# Reshaping a nanobody against a PqqD family protein

The target, an actinomycete PqqD family protein: MYSLSKAITWNDVDDGAVILVHGTGEYLHIDSATCYAVQRLVNGSTLSQLIDELSKRYQEVTPEQLYSDYEDVLRILVGKGILEELQ

The starting nanobody: QVQLVESGGGLVQAGGSLRLSCAASGSIFDVVKTGWYRQAPGKQRELVATINSEGTIDYADSVKGRFTISRDNAKNTVYLQMNSLKPEDTAVYYCRHLLLDLSPGGAYWGQGTQVTVSS

This is the structural model for those sequences.
Amino acid sequence: MYSLSKAITWNDVDDGAVILVHGTGEYLHIDSATCYAVQRLVNGSTLSQLIDELSKRYQEVTPEQLYSDYEDVLRILVGKGILEELQ
Amino acid sequence: QVQLVESGGGLVQAGGSLRLSCAASGSIFDVVKTGWYRQAPGKQRELVATINSEGTIDYADSVKGRFTISRDNAKNTVYLQMNSLKPEDTAVYYCRHLLLDLSPGGAYWGQGTQVTVSS
């Protein structure tokens, strides 16, 4: 459902990744959990599958809220040109 | 490091109004979603209202029509206008910020502000 954009540079760091977006020159840090989520989705997992796993570890909010949170995160990453949504 | 501070709570008569504020200190970039949650004694914390970066708002059914969430990005402040308050609204209200550079499950939470609605 998603692929990494080819117009970025991805650098792993101790607590996640630092991403340079070539078109804007923006640097972003994302944490290890978001890196894991991106890896799962790029490798073919669905968001529903990812949330089923993550909701066992993240209990501060409901699974429905966690799903909505990740939808919003992914929308922003697509809008920033970090991810591409595959149809 | 971000710290969230809620204010505006207090004691109010049923039918009254309060406005909660959640001010963020520190550098805030790329806010994904902000929300208000509440927890009554002996109950689980529940969602009250959220507003995402696109302005999409979601309310719990129990507060629709009575509560309004809003955001002032220039002030890094989120508000909850609470009208027609009922004793059932008595709780500690927490604000939550989800930032892009943090895990959705690792969002920042405020320390809470008490709202008490007397009958």

The site centers on a target helix carrying acidic Asp69 and Asp72, hydrophobic Tyr70, Val73, Ile76 and Leu77, and basic Arg75 and Lys80. A strand (Glu26 to Asp31) and a loop (Tyr58 to Val61) lie alongside.

All structures here are predicted, and every verdict on binding is computed from them rather than measured. Numbering is sequential along each chain and follows no antibody scheme. Substitutions are always in the binder, and each variant is compared with the parent sequence, the best design so far.

## Ser103 to Gly

Problem: Ser103, in the CDR3 loop, hydrogen-bonds through its backbone to target Asp31. What happens with Gly?

Solution: The variant comes out ahead in the prediction and becomes the parent sequence. The bond stays, and binder Leu100 and Asp101 gain hydrogen bonds to target Thr34 and Asp31. Glycine's flexibility may help the loop settle.

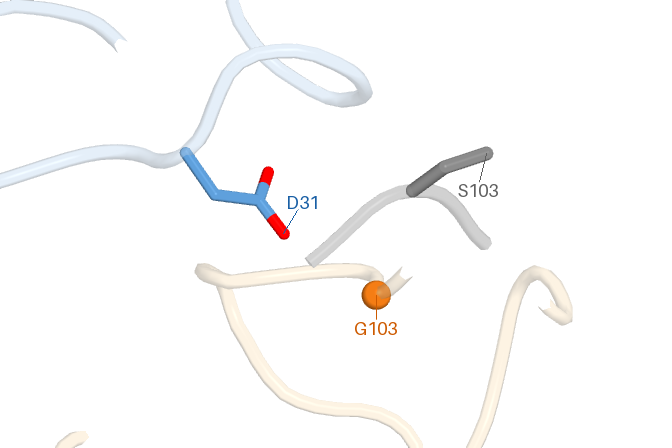
Ser103 to Gly, with the old binder overlaid on the new pose: old side chain gray, new one orange, target Asp31 blue. Only one of the repeated predictions is pictured each time, with dashes for its possible hydrogen bonds; the text follows the consensus of the predictions, so the two can differ.

## Leu100 to Arg, Leu102 to Met

Problem: In CDR3, Leu100 rests against target Leu28, Ile76, Leu77 and Lys80, and Leu102 against target Ala33, Thr34 and Tyr70. How do Arg and Met compare?

Solution: The pair is computed to be strongly unfavorable. No reliable binding arrangement emerges. Burying arginine's charge in a hydrophobic patch is a plausible cause, though Met102 may contribute.

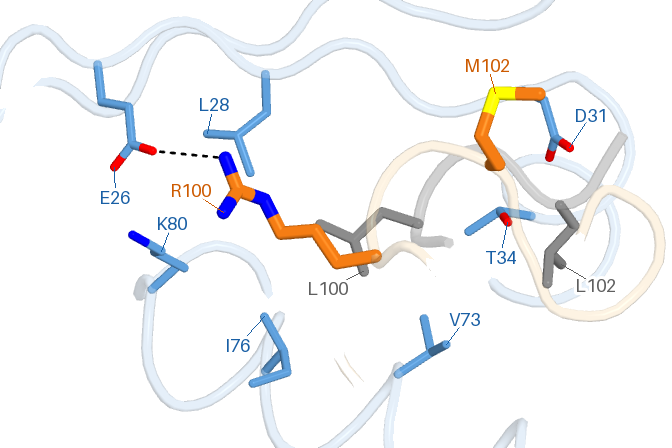
Leu100 to Arg and Leu102 to Met, with target Leu28, Thr34 and Ile76.

## Ser53 to Asn, Leu100 to Phe

Problem: Ser53 in CDR2 grazes target Ile76, part of the patch holding binder Leu100. What do Asn53 and Phe100 do?

Solution: They are predicted to weaken binding greatly. Asn53 remains peripheral, while Phe100 adds target Ile30 but loses the backbone bond to target Thr34. Binder Asp30 also loses its salt bridge. The ring may be too bulky, although neither substitution is isolated.

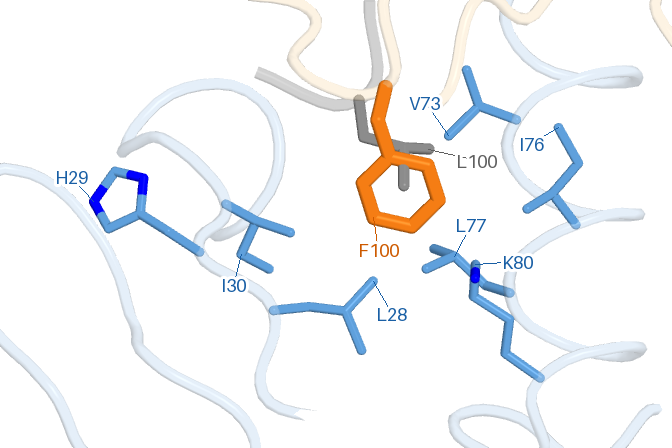
Leu100 to Phe among target Leu28, Ile30, Ile76 and Leu77.

## Leu98 to Lys, Leu102 to Gln

Problem: Leu98 in CDR3 touches target Asp69 and Val73, and Leu102 touches target Ala33, Thr34 and Tyr70. What if they become Lys and Gln?

Solution: This variant falls far behind in the prediction. Lys98 keeps only target Asp69, Gln102 just brushes target Asp31, and binder Lys33 loses its bridge to Asp69. The two lysines might compete, but the pairing leaves the cause uncertain.

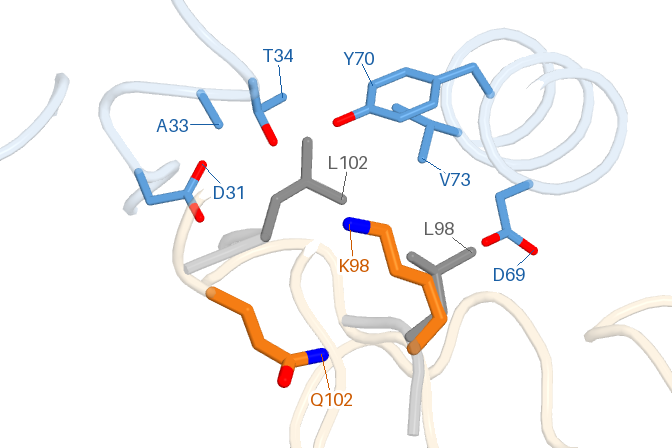
Leu98 to Lys and Leu102 to Gln, with target Asp31, Asp69 and Val73.

## Leu100 to Pro

Problem: Leu100 combines hydrophobic packing with a backbone bond to target Thr34. How does Pro fare here?

Solution: It is predicted to weaken binding. The nanobody docks differently, putting Pro100 against target Tyr58, Leu66 and Tyr70. Proline's compact, rigid ring probably cannot reproduce leucine's fit.

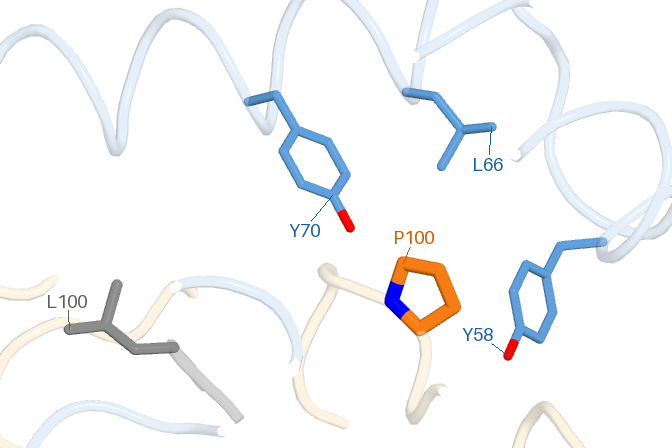
Leu100 to Pro, with the old binder overlaid on the new pose, near target Tyr58, Leu66 and Tyr70.

## Asp30 to Gln, Asp101 to Thr

Problem: Asp30 in CDR1 forms a salt bridge with target Lys80, while Asp101 in CDR3 contacts target Ile30 and bonds to the Asp31 backbone. What follows from neutral Gln and Thr?

Solution: The computed effect is strongly unfavorable. Gln30 hardly reaches target Lys80, and Thr101 moves to target His29. Binder Leu100 and Leu102 each lose a backbone bond, hinting at a poorly seated CDR3, though neither substitution can be singled out.

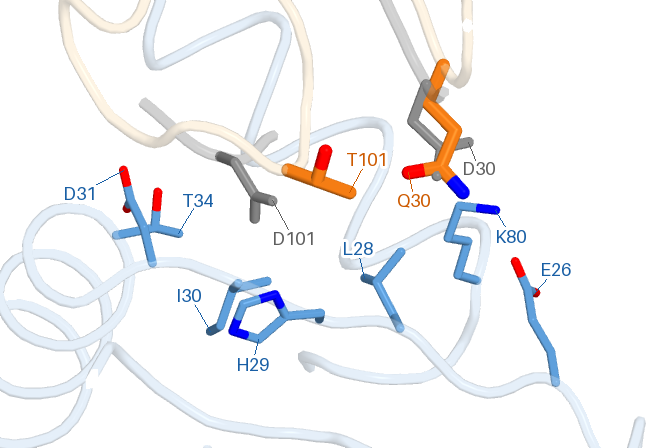
Asp30 to Gln and Asp101 to Thr, with target His29, Asp31 and Lys80.

## Lys33 to Gln, Leu98 to Tyr

Problem: Lys33 in CDR1 hydrogen-bonds to target Ser68 and bridges Asp69 and Asp72, while binder Leu98 meets target Asp69 and Val73. How do Gln33 and Tyr98 perform?

Solution: The prediction puts them far behind, with no dependable docking. Lost charge pairing, crowding by tyrosine, or both could be responsible.

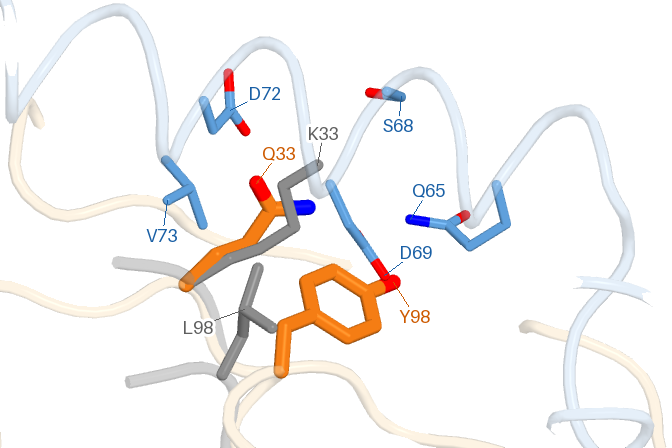
Lys33 to Gln and Leu98 to Tyr, overlaid on the earlier pose, near target Ser68, Asp69 and Asp72.

## Asp101 to Glu, Leu102 to Ser

Problem: Asp101 bonds to target Asp31 but sits near its like charge, and Leu102 covers target Ala33, Thr34 and Tyr70. What do Glu and Ser change?

Solution: The pair is predicted to strengthen binding, and both substitutions join the parent sequence. Glu101 makes a backbone-to-backbone hydrogen bond with target Asp31, which Ser102 only skims. The longer acid may ease repulsion, but the credit cannot be divided.

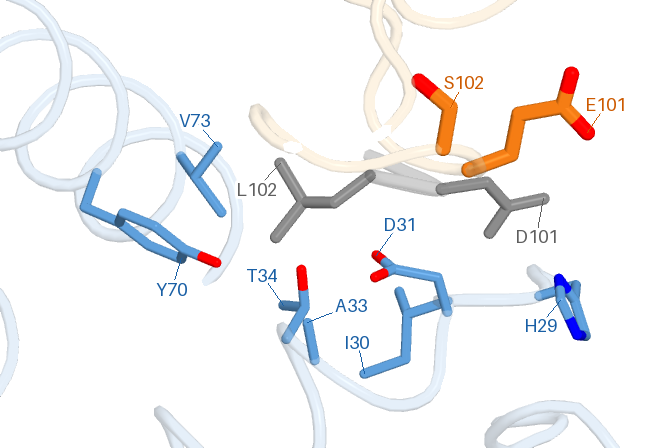
Asp101 to Glu and Leu102 to Ser, with target Asp31, Ala33 and Thr34.

## Asp58 to Lys, Gly105 to Pro

Problem: Asp58 in CDR2 has no lasting target contact, and Gly105 in CDR3 lightly touches target Tyr58 and Glu60. What about Lys and Pro?

Solution: The prediction is essentially level, so neither is kept. Lys58 stays unengaged. Pro105 meets target Ala33 and Tyr58, but binder Gly103 loses its backbone bond, perhaps canceling the gain.

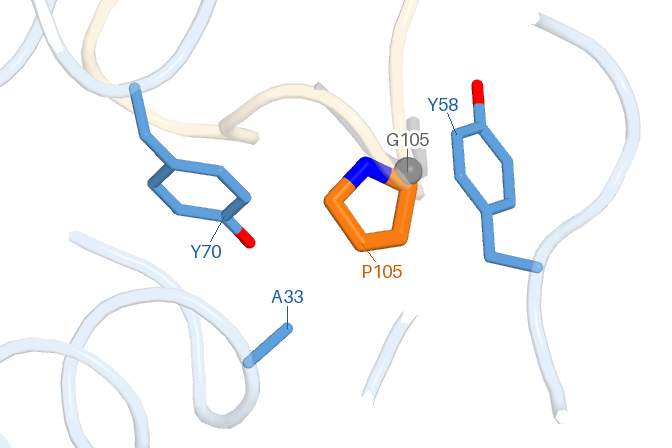
Gly105 to Pro beside target Ala33, Tyr58 and Tyr70.

## Phe29 to Ser, Gly105 to Pro

Problem: Phe29 in CDR1 lacks a consistent target partner, and Gly105 only grazes the target loop. What if Ser29 accompanies Pro105?

Solution: Predicted binding hardly moves, and the parent sequence stands. Ser29 finds no partner, and Pro105 contacts target Ala33. Binder Pro104 gains a backbone bond to target Tyr58 while binder Gly103 loses its own, suggesting another even trade.

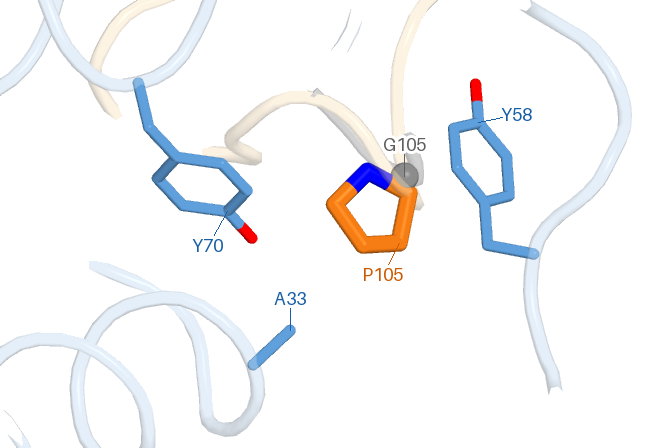
Gly105 to Pro with target Ala33, Tyr58 and Tyr70.

## Asp30 to Glu

Problem: Asp30 pairs with target Lys80 close to acidic target Glu26. Does the extra length of Glu matter?

Solution: The substitution is computed to be roughly neutral and is not retained. Both the salt bridge and the nearby like charge persist, probably leaving the balance intact.

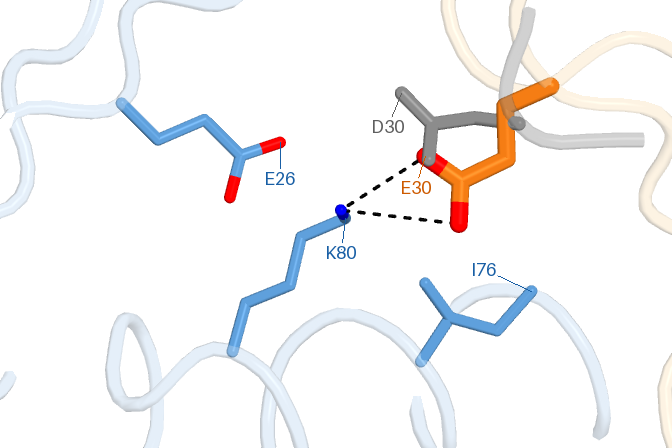
Asp30 to Glu near target Glu26 and Lys80.

## Asp58 to Lys

Problem: Binder Asp58 makes no stable contact with the target. What does Lys do on its own?

Solution: The variant roughly ties in the prediction and is set aside. Lys58 merely brushes target Ser68, apparently too peripheral for the charge reversal to matter.

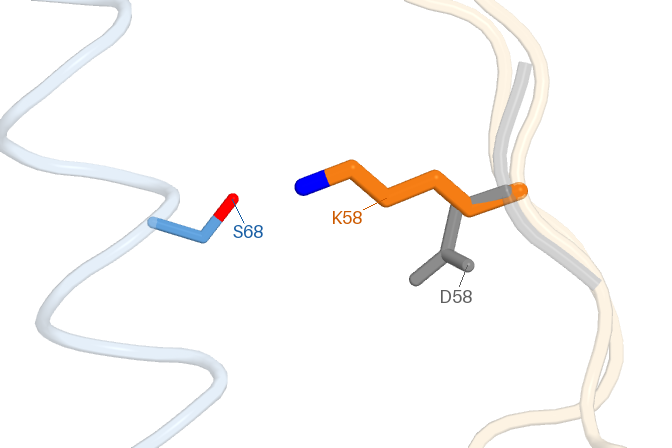
Asp58 to Lys beside target Ser68.

## Pro104 to Gln

Problem: Pro104 in CDR3 lies against target Leu66, Asp69, Tyr70 and Val73. How does flexible, polar Gln compare?

Solution: It is predicted to weaken binding sharply. Gln104 holds no contact, the nanobody shifts, and binder Glu101 and Gly103 lose their bonds to target Asp31. Proline likely both packs against the helix and shapes the loop.

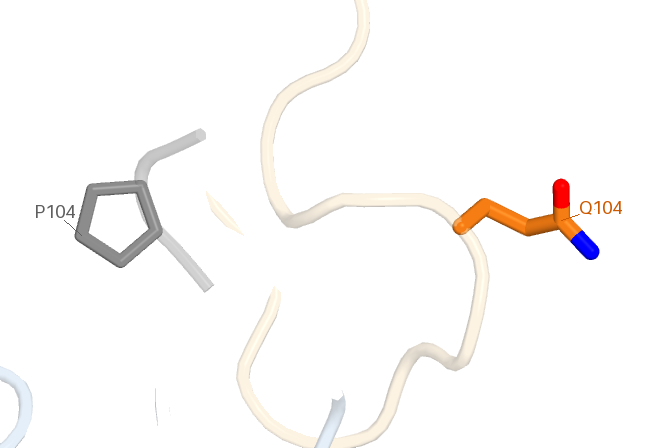
Pro104 to Gln, with the old binder overlaid on the new pose.

## Thr34 to Val, Glu54 to Ala

Problem: Binder Thr34 in CDR1 has no regular target contact, whereas Glu54 in CDR2 forms a salt bridge with target Arg75. What happens with Val and Ala?

Solution: The variant lands far behind in the prediction. Neither new residue engages the target, and the binder shifts. The lost bridge is a likely cause, though Val34 could act from within the nanobody.

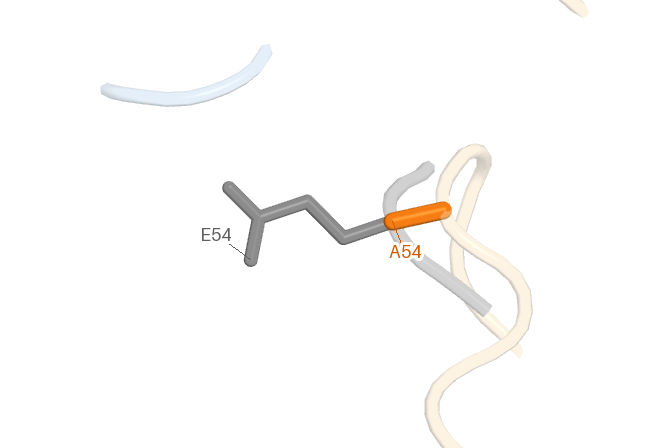
Glu54 to Ala, with the old binder overlaid on the new pose.

## Asp30 to Tyr, Asn52 to Leu

Problem: Asp30 bridges to target Lys80, and Asn52 in CDR2 hydrogen-bonds to target Asp72. What do Tyr and Leu bring?

Solution: Computed binding is about unchanged, and neither is adopted. Tyr30 leans on target Ile76 and Lys80, and Leu52 on target Asp72. Packing may compensate for the lost polar bonds.

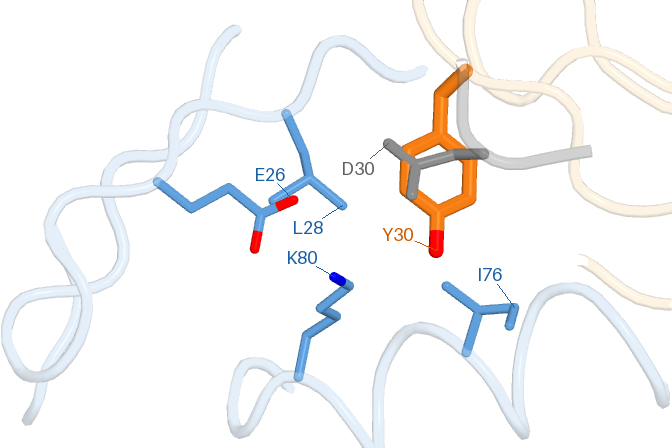
Asp30 to Tyr near target Glu26, Ile76 and Lys80.

## Asp58 to Lys, Gly103 to Ser

Problem: Asp58 sits clear of the target, while the Gly103 backbone bonds to target Asp31. What results from Lys58 with Ser103?

Solution: The combination is computed to be unfavorable. Ser103 adds a hydrogen bond to target Asp31, yet binder Pro104 loses target Val73. Since Lys58 alone is neutral, serine is the likelier cause, perhaps by restricting the loop.

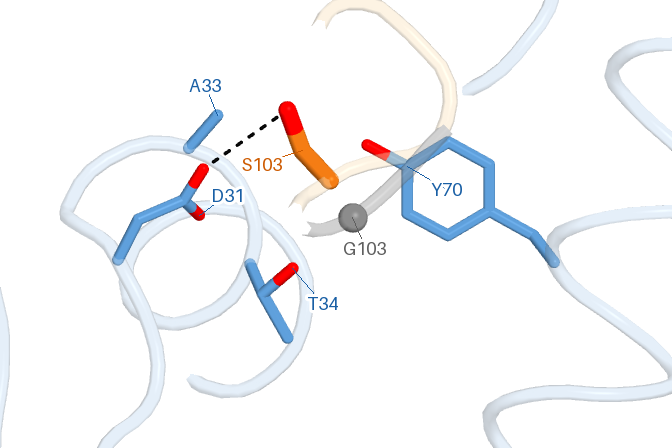
Gly103 to Ser with target Asp31, Ala33 and Thr34.

## Ser53 to Phe, Gly105 to Met

Problem: Ser53 scarcely reaches target Ile76, and Gly105 skims target Tyr58 and Glu60. How do the larger Phe and Met fare?

Solution: They come out ahead in the prediction, and both enter the parent sequence. Phe53 lies against target Asp72 and Ile76, and Met105 against target Ala33, Leu54 and Tyr58. Binder Pro104 gains a backbone bond to target Tyr58. Covering more nonpolar surface probably helps, though each substitution's share is unknown.

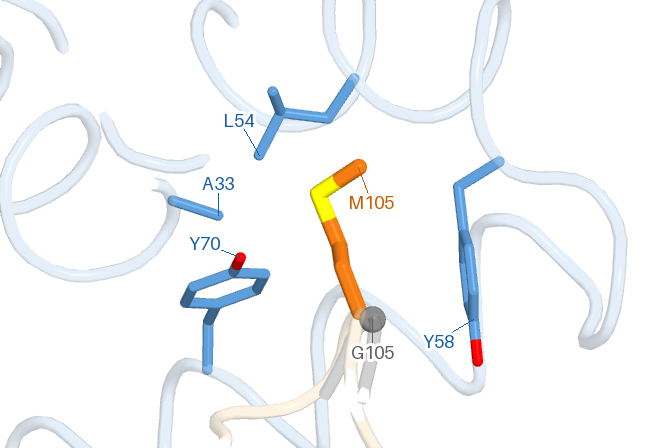
Gly105 to Met among target Ala33, Leu54 and Tyr58.

## Leu100 to Gly

Problem: Leu100 contacts target Leu28, Ile76, Leu77 and Lys80. What happens with Gly, which has no side chain?

Solution: Binding is predicted to weaken greatly. Gly100 loses hold of the patch, and binder Asp30, Val32 and Gly103 lose contacts too, suggesting that leucine anchors the surrounding interface.

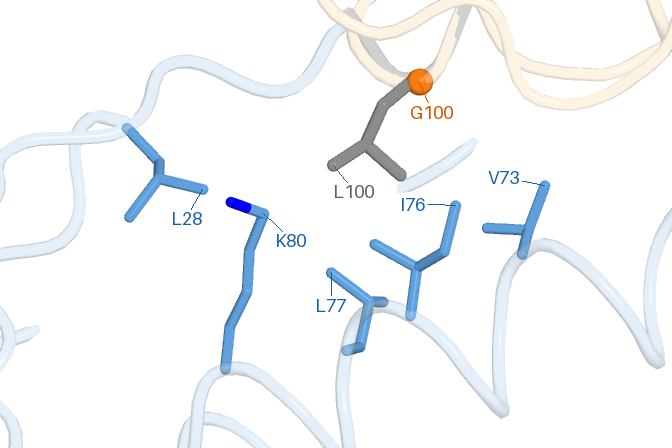
Leu100 to Gly with target Leu28, Ile76, Leu77 and Lys80.

## What this target wants

The best design overall: QVQLVESGGGLVQAGGSLRLSCAASGSIFDVVKTGWYRQAPGKQRELVATINFEGTIDYADSVKGRFTISRDNAKNTVYLQMNSLKPEDTAVYYCRHLLLESGPMGAYWGQGTQVTVSS

It carries Ser53 to Phe, Asp101 to Glu, Leu102 to Ser, Ser103 to Gly and Gly105 to Met. It comes out far ahead of the start in the prediction, with a confidently modeled interface.

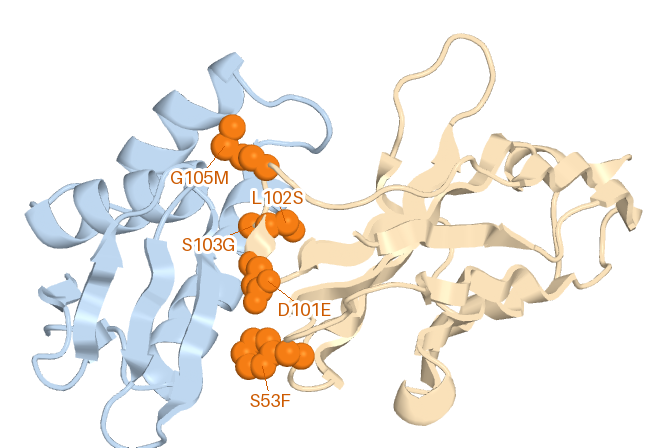
The final complex, with the target pale blue, the binder pale orange and side chains that differ from the start as orange spheres.

The predictions favor a CDR3 with Leu100 in the target's hydrophobic patch and Pro104 against its helix. Between them, Glu101 and Gly103 hold target Asp31 through backbone bonds, alongside a small Ser102. Large hydrophobic side chains at binder positions 53 and 105 are favored as a pair.

The favored design also matches charges: binder Lys33 and Arg96 face target Asp69, Lys33 also reaches target Asp72, and binder Glu54 meets target Arg75. Binder positions 29 and 58 appear tolerant, and position 30 accepts Glu, or Tyr together with Leu52.

The predictions argue against replacing Leu100 or Pro104, or restoring Ser103. Variants that neutralize Lys33 or Glu54, put Lys or Tyr at 98, or combine Gln30 with Thr101 are also disfavored, though that evidence comes only from paired substitutions.